A binder for the AimR family lysis-lysogeny pheromone receptor of Bacillus must cover a largely helical surface with an uneven chemistry. Small aliphatic side chains lie among aromatic rings, and tyrosine hydroxyls and a lysine add polar groups to an otherwise oily site. The problem is to shield the nonpolar parts from water without crowding them or stranding the polar ones.

The target sequence is MCGKALLYIVTGEKEKAATILRKYEKENGSLSPMKLCYLGIALEDRKLLEKSIELFYSQGCKFYSYLPRKILVYINKNGIIYKGDTK

The starting design, an 83-residue minibinder, is DKFLKIDKKEIKKLFLAALKEKGADFKEAVFFVVLLYALSFGKITAKKLEKAEKKADKYEKKKDSVSDDDKKEFANEVMKVLQ

Backbone model:
């Protein structure tokens, strides 16, 4: 499941990645901070990336937050907002 | 094109830090570095991802007995697969 979502992200199949991750969330009631980061990447959703960072810090895994932090820097610099809504 | 401007040494350094965390999930750490690499240097093939996953599975079986030197070797092996 997680590896398939990652494959879709790295090959550019973002909608397929989001579908798998949302199915996992529904079945398990939550997403781990890493999976939340994947979903934020797939949806280009700043709020999800920020939540991923928060959760990584609260779980003592702050170095993993490097990934969502770098993506947020890129989004903030380039203004890539697809949903029409922003935080 | 590239999202991130992170060189290979920095990616390897982050990967090794992830592997040294208490209760590290080696497969999750591999996925972390694969994403960093893909976003910095371009798309990763399914074959490369599968090879990296297999190496993680190998080390995951020995998790309690994986030394810091073993983690360095694991990191080198994964970075080689991705290149």
């Amino acid at each position: 499941m997680c590896g398939k979502a990652l494959l879709y992200i790295v090959t550019g199949e973002k909608e397929k990645a989001a579908t798998i991750l949302r199915k996992y969330e529904k079945e398990n009631g939550s997403l781990s901070p890493m999976k939340l980061c994947y979903l934020g990447i797939a949806l280009e959703d700043r709020k999800l990336l920020e939540k991923s960072i928060e959760l990584f810090y609260s779980q003592g895994c702050k170095f993993y937050s490097y990934l969502p932090r770098k993506i947020l820097v890129y989004i903030n610099k380039n203004g890539i907002i697809y949903k029409g809504d922003t935080k | 094109d590239k999202f991130l401007k992170i060189d290979k040494k920095e990616i390897k350094k982050l990967f090794l830090a992830a592997l040294k965390e208490k209760g590290a999930d080696f497969k999750e750490a591999v996925f972390f570095v694969v994403l960093l690499y893909a976003l910095s240097f371009g798309k990763i093939t399914a074959k490369k991802l599968e090879k990296a996953e297999k190496k993680a599975d190998k080390y995951e079986k020995k998790k309690d007995s994986v030394s810091d030197d073993d983690k360095k070797e694991f990191a080198n092996e994964v970075m080689k697969v991705l290149q």

The binder's N-terminal loop runs along target Tyr66, Lys70 and Tyr74, and its first helix meets Phe63, Tyr64 and Tyr66. Its second helix spans the site from target Leu6 to Ile71, and its third reaches Leu6 and Leu7. All structures and all effects of sequence changes described here are computed predictions, not measurements. Each step edits the best design so far, called the template, and is compared with it.

The first step puts arginine in place of Ala17, a first-helix residue that only grazes target Phe63. When this edit is modeled, the complex is stabilized, and Arg17 enters the template. The arginine lies against Phe63, probably because its long side chain reaches a ring that a methyl group scarcely can. Elsewhere, binder Leu4 gains target Tyr74, and binder Ile44 forms a backbone-to-backbone hydrogen bond with target Val10.

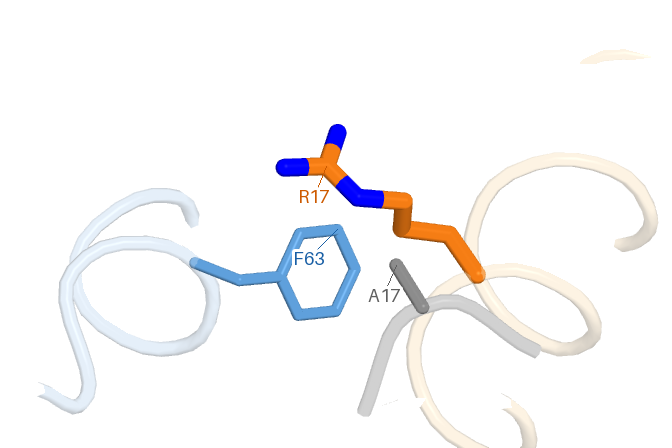
Arginine in place of Ala17 beside target Phe63, with the old side chain gray, the new one orange and target residues blue, as in all close-ups. Here and below, any dashes link polar atoms that lie close in one sampled model; the description keeps to bonds found in a majority of the models.

Next comes phenylalanine in place of Leu49, which rests on target Leu7 from the third helix. The predicted consequence is greatly strengthened binding, and the edit is kept. The ring covers target Gly3 and Leu6 as well as Leu7. Glycine leaves an opening on a helix surface, which a broad, flat side chain plausibly fills better than leucine does. Binder Phe3 and Leu4 also gain target Ile71, and binder Glu28 gains Tyr64.

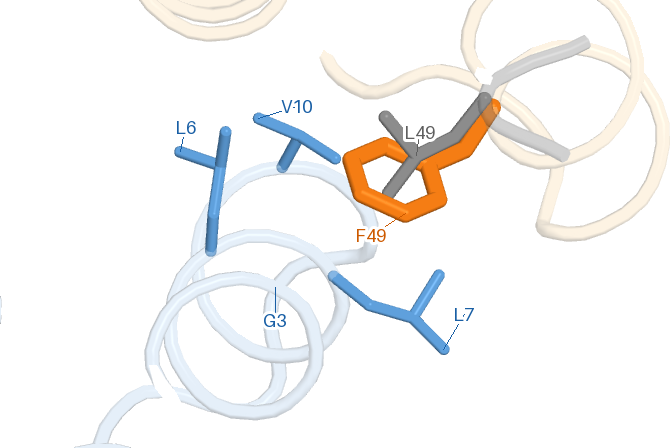
Phenylalanine in place of Leu49, with target Gly3, Leu6, Leu7 and Val10.

In the second helix, tyrosine is tried in place of Ala38, whose methyl group meets target Val10. With this edit, the target is expected to find the binder a looser partner, so alanine stays. The tyrosine reaches target Ile9, Val10 and Tyr82, but binder Phe3 loses its backbone hydrogen bond to target Tyr74, and Leu4 leaves Ile71 and Tyr74. In this template, local bulk seems to come at the expense of the N-terminal loop.

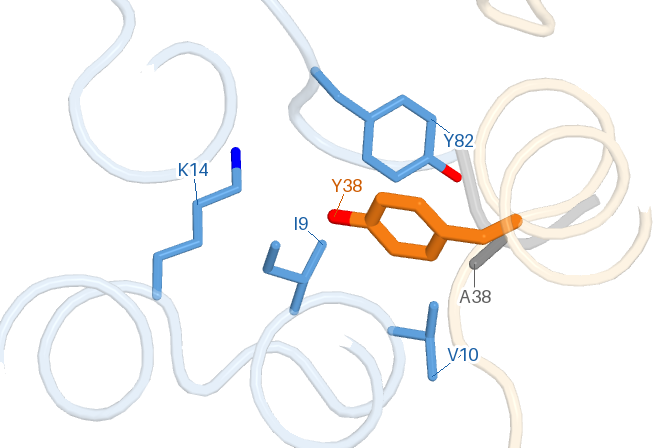
Tyrosine in place of Ala38, with target Ile9, Val10, Lys14 and Tyr82.

The following step sets glycine in place of Ala18, which sits against target Phe63 and Tyr64 in the first helix. If tested, this edit should come out far behind the template. Gly18 makes a backbone hydrogen bond to Tyr64, but the nonpolar contacts disappear, as do the Phe3 hydrogen bond and the Glu28 contact. The methyl group probably both fills space between the rings and steadies the helix.

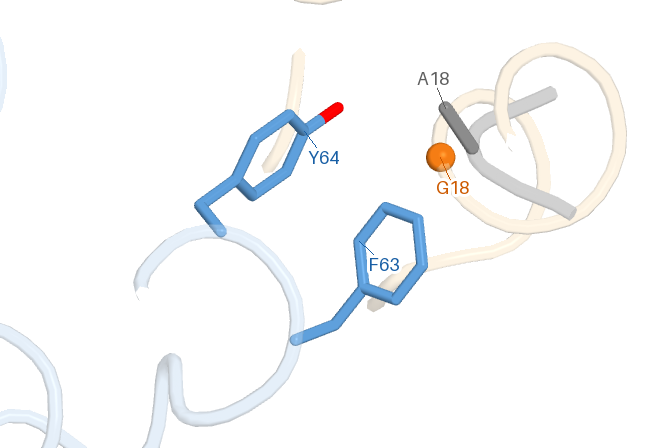
Glycine in place of Ala18, with target Phe63 and Tyr64.

Asparagine then goes in place of Asp1, a terminal residue with no lasting hold on the target. Following this edit, predicted binding is essentially unaltered, and the template stands. Asn1 merely brushes target Lys14, so the charge here appears to matter little.

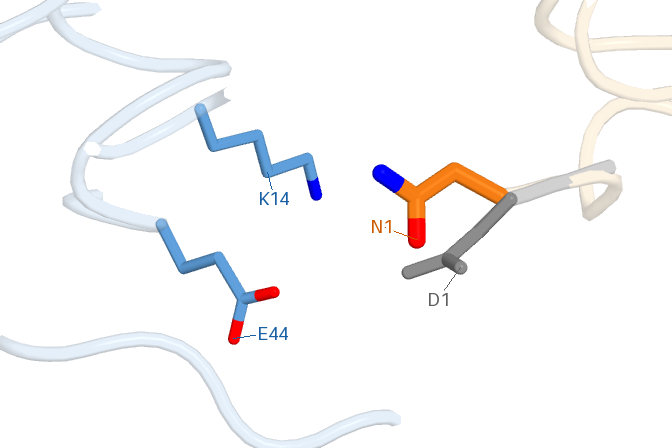
Asparagine in place of Asp1, with target Lys14 and Glu44.

One step combines leucine in place of Phe3, tyrosine in place of Leu4 and leucine in place of Arg17. In the template, Phe3 touches target Ile71, Tyr74, Ile75 and Ile80, Leu4 touches Lys70, Ile71 and Tyr74, and Arg17 touches Phe63. The computed effect on target engagement is a large reduction. Leu17 still meets Phe63, but the loop shifts: Leu3 moves to target Tyr66 and bonds through its backbone to Lys70, while Tyr4 lands on Val73. The displaced loop is a likely cause, although no single edit can be blamed.

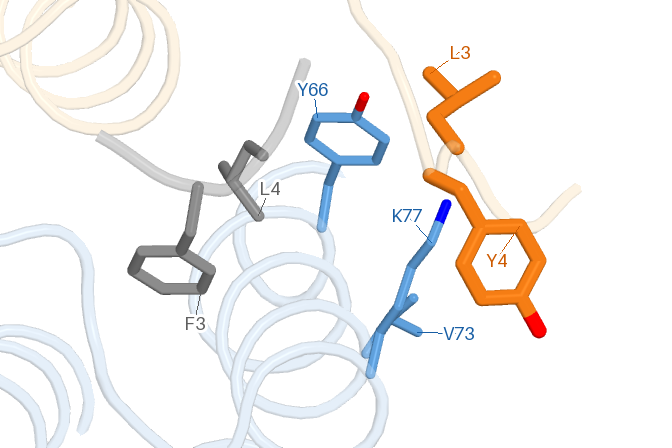
Leucine in place of Phe3 and tyrosine in place of Leu4, with the old binder superposed on the new pose and target Tyr66, Val73 and Lys77 drawn.

Further along that loop, serine is put in place of Asp7, which makes no consistent contact with the target. When this edit is modeled, the complex is practically unaffected, and aspartate is retained. Ser7 also stays clear of the target, as suits a position outside the interface.

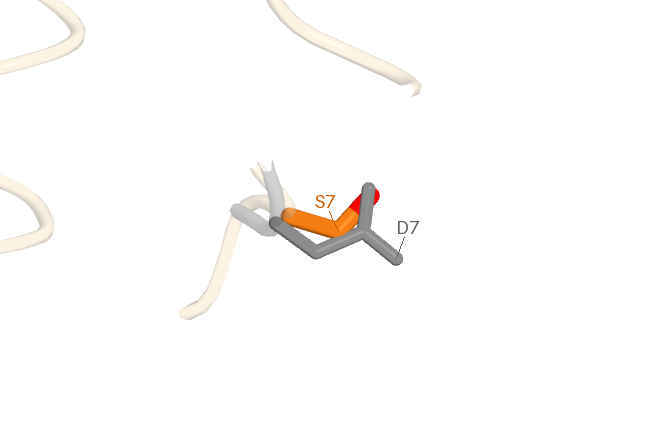
Serine in place of Asp7, with no target residue near enough to draw.

The next edit is phenylalanine in place of Leu35, a second-helix residue nestled among target Leu6, Tyr38, Ile41 and Leu67. The predicted consequence is much weaker binding. The ring adds target Ile9 and Val10 but gives up Ile41, while the Phe3 hydrogen bond breaks and binder Leu4 loses Ile71 and Tyr74. This pocket seems already filled by leucine, so a larger occupant may pry the partners out of alignment.

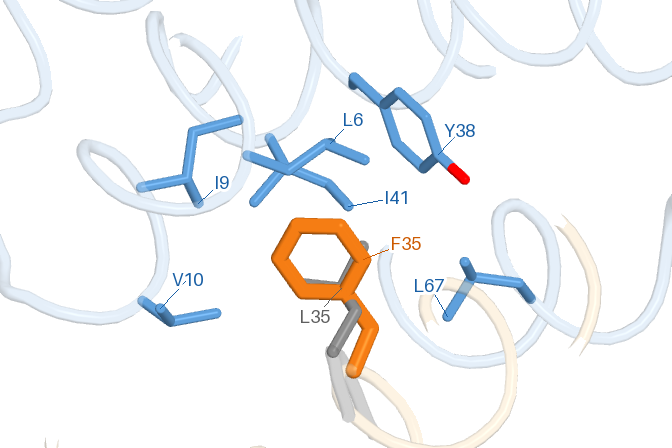
Phenylalanine in place of Leu35, with target Leu6, Ile9, Val10, Tyr38, Ile41 and Leu67.

Another step brings isoleucine in place of Lys2, leucine in place of Phe15 and leucine in place of Lys43. Of the old residues, only Lys43, in the loop after the second helix, holds a target contact, with Thr11. Given these edits, the target is predicted to find the binder a tighter partner, and all three pass into the template. Ile2 settles on target Tyr74 and Ile75, Leu43 spreads over Val10, Thr11 and Gly12, and Leu15 remains off the interface. The side chain of binder Phe3 withdraws from Ile71 and Tyr74, and Leu4 from Ile71. Exchanging lysines for nonpolar residues plausibly buries more oily surface, but the credit cannot be divided.

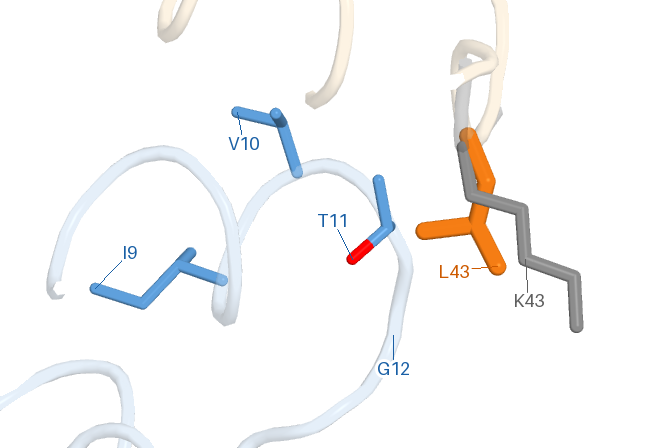
Leucine in place of Lys43, with target Ile9, Val10, Thr11 and Gly12.

Glycine is then tried in place of Leu4, which now lies against target Lys70 and Tyr74. If tested, this edit should fall far behind the template. Gly4 holds nothing, and although binder Phe3 moves onto Lys70 and Ile71, its hydrogen bond is lost, along with the contact between binder Ile6 and target Tyr66. Leucine probably pins the loop, whereas glycine removes that anchor and adds flexibility.

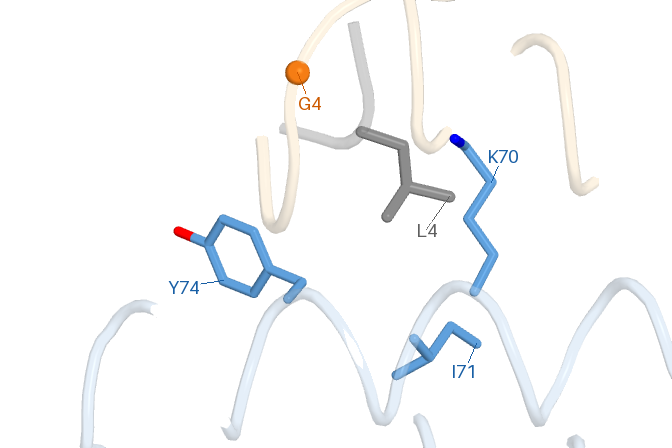
Glycine in place of Leu4, with target Lys70, Ile71 and Tyr74.

The next step joins lysine in place of Phe3, aspartate in place of Phe31 and tyrosine in place of Ala38. Phe3 currently offers its backbone bond to target Tyr74, Phe31 covers Gly3 and Leu6, and Ala38 meets Val10. Following these edits, predicted binding is about the same, and none is adopted. Lys3 keeps the hydrogen bond, which needs no particular side chain, Asp31 retains Leu6, and the new tyrosine touches Ile9 and Val10. Binder Glu28, Leu43 and Phe49 lose target Tyr64, Gly12 and Gly3, respectively. Gains and losses may cancel, and the cost of tyrosine at position 38 seems to depend on its context.

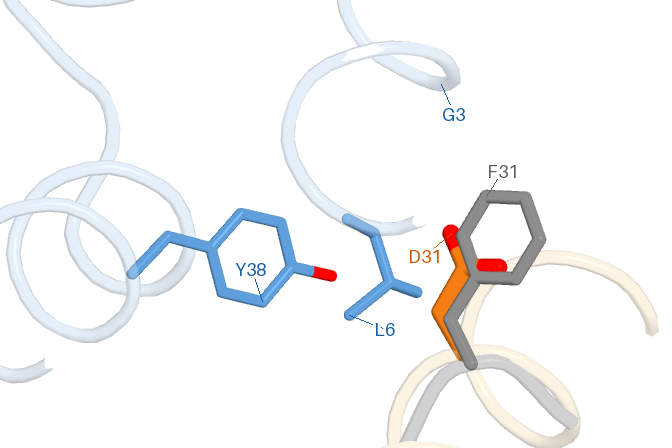
Aspartate in place of Phe31, with target Gly3, Leu6 and Tyr38.

In the third helix, proline goes in place of Phe49, the ring covering target Gly3, Leu6 and Leu7. Modeled engagement of the target drops sharply. Pro49 reaches only Leu7, and binder Val34 loses target Val10. Proline lacks the ring's breadth and, having no amide hydrogen, probably disturbs the helix too.

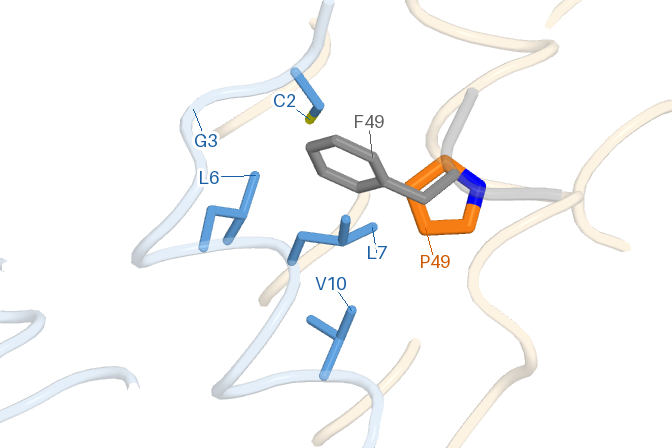
Proline in place of Phe49, with target Cys2, Gly3, Leu6, Leu7 and Val10.

Threonine is next set in place of Ile2, which leans on target Tyr74 and Ile75. When this edit is modeled, the complex is destabilized. Thr2 only skims Tyr74, and renewed contact between binder Phe3 and that ring does not compensate. Both residues are beta-branched, so the comparison suggests that the larger, wholly nonpolar side chain of isoleucine is what counts.

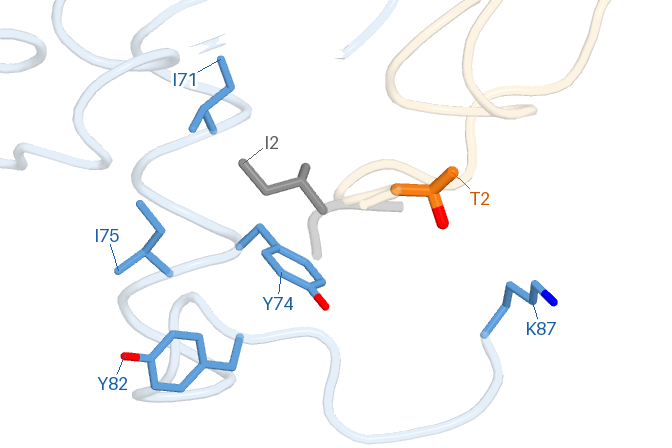
Threonine in place of Ile2, with target Ile71, Tyr74, Ile75, Tyr82 and Lys87.

A further step places phenylalanine in place of Asp1, alanine in place of Leu4 and phenylalanine in place of Ile44. Asp1 grazes target Tyr74 and Ile80, Leu4 rests on Lys70 and Tyr74, and Ile44 both touches Val10 and bonds to its backbone. The predicted consequence is greatly weakened binding. Phe1 finds target Ile81 and Tyr82, but Ala4 loses touch with the target, and Phe44 meets Val10 without the hydrogen bond. Binder Ile2, Phe3 and Ile6 also lose contacts. The pattern recalls glycine at position 4, though the other edits may share the cost.

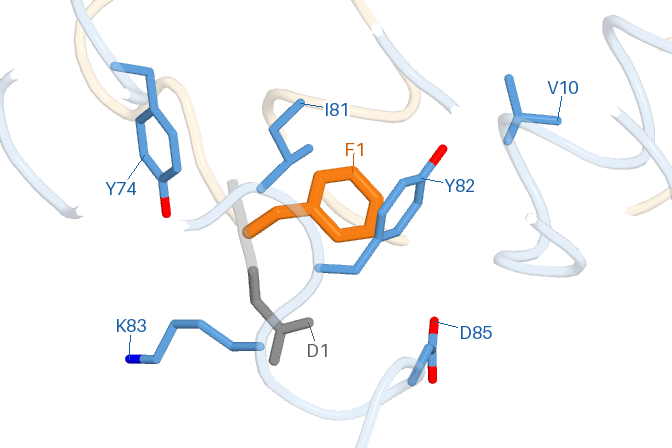
Phenylalanine in place of Asp1, with target Val10, Tyr74, Ile81, Tyr82, Lys83 and Asp85.

Aspartate is then put in place of Glu28, a second-helix residue lying against target Tyr64. With this edit, the target is expected to find the binder a roughly unchanged partner, and glutamate stays. The shorter acid hardly reaches Tyr64, but binder Glu21 takes up contact with the ring, which may offset the loss.

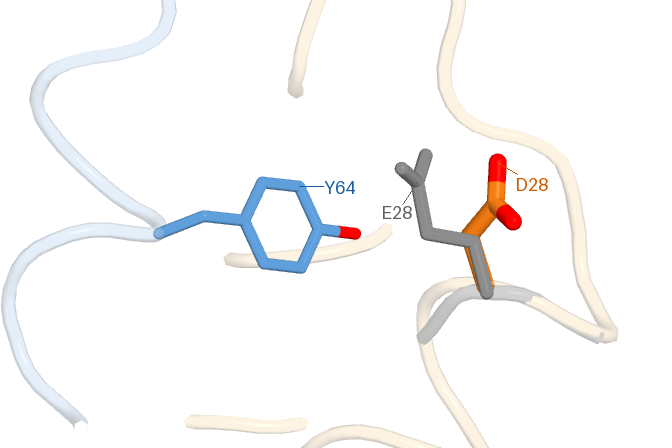
Aspartate in place of Glu28, with target Tyr64.

In the same helix, arginine goes in place of Leu36, which sits on target Tyr66 and Leu67. If tested, this edit should come out far behind the template. The prediction yields no reliable arrangement of the complex, so new contacts cannot be described. A long, charged side chain is presumably a poor match for this nonpolar patch.

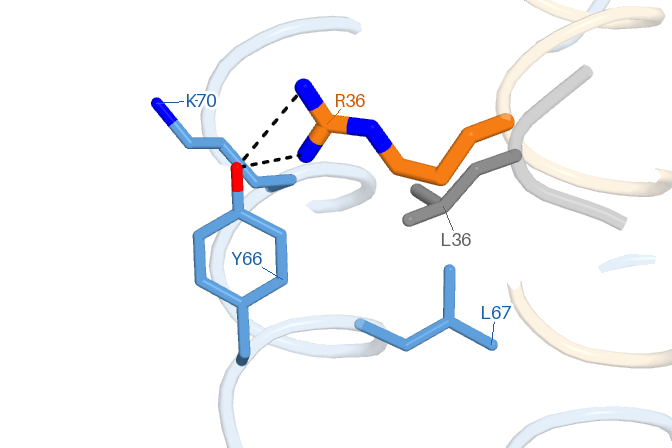
Arginine in place of Leu36, with target Tyr66, Leu67 and Lys70.

Phenylalanine in place of Leu35 returns on the present template, where the leucine still contacts target Leu6, Tyr38, Ile41 and Leu67. Following this edit, predicted binding is greatly reduced. The ring now keeps all those partners and adds Ile9 and Val10, yet the Phe3 hydrogen bond breaks again and binder Val34 loses Val10. Touching more residues is apparently no substitute for fitting the pocket.

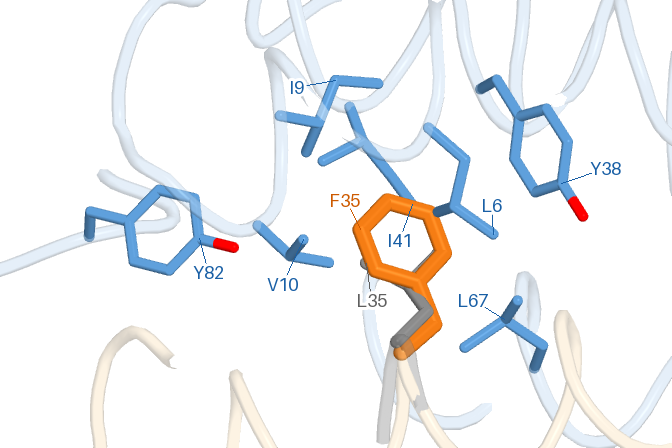
Phenylalanine in place of Leu35, with target Leu6, Ile9, Val10, Tyr38, Ile41, Leu67 and Tyr82.

Aspartate is also tried in place of Leu36, the residue covering target Tyr66 and Leu67. The computed effect on engagement is a large reduction. Asp36 forms a salt bridge with target Lys70 but abandons both of those residues, and binder Ile2, Phe3 and Ile6 lose contacts with Tyr74 or Tyr66. Since either charge fares badly here, nonpolar cover is probably worth more than an ion pair.

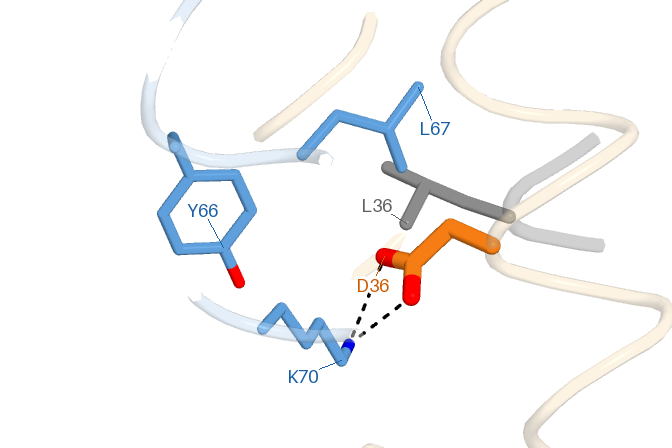
Aspartate in place of Leu36, with target Tyr66, Leu67 and Lys70.

The best design overall carries Ile2, Leu15, Arg17, Leu43 and Phe49. It has a confidently modeled interface and is predicted to bind far better than the starting design.

Its sequence is DIFLKIDKKEIKKLLLRALKEKGADFKEAVFFVVLLYALSFGLITAKKFEKAEKKADKYEKKKDSVSDDDKKEFANEVMKVLQ

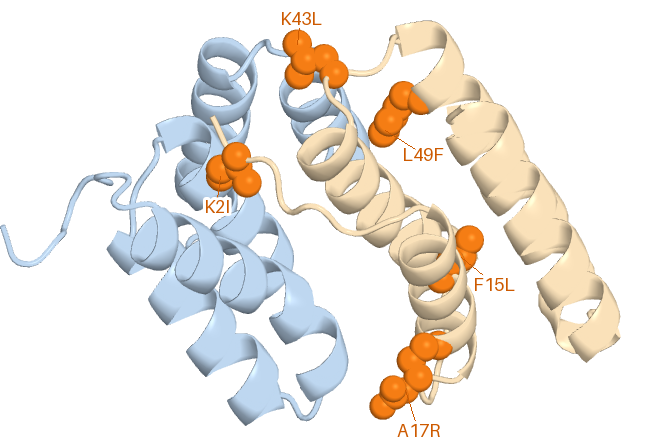
The whole final complex, with the target pale blue, the binder pale orange and the side chains that differ from the start as orange spheres.

For this target, the predictions favor nonpolar side chains sized to their sites. At the center, they favor leucine at binder position 35, among target Leu6, Tyr38, Ile41 and Leu67, and at position 36, over Tyr66 and Leu67. Target Gly3, Leu6 and Leu7 suit a broad ring at position 49, while Phe63 suits the reach of arginine at 17 and, with Tyr64, an alanine at 18. Around target Tyr74, the preference is for isoleucine at 2, leucine at 4 and an intact backbone hydrogen bond from residue 3. Leucine at 43 and the backbone bond from Ile44 accompany good designs near target Val10, although neither is tested alone.

Modest polar exchanges at binder positions 1, 7 and 28 make little predicted difference. The computed outcomes argue against charge at 36, phenylalanine at 35, glycine at 4 or 18, threonine at 2 and proline at 49, and they show no benefit from tyrosine at 38. More generally, they disfavor local contacts gained at the price of unseating the N-terminal loop.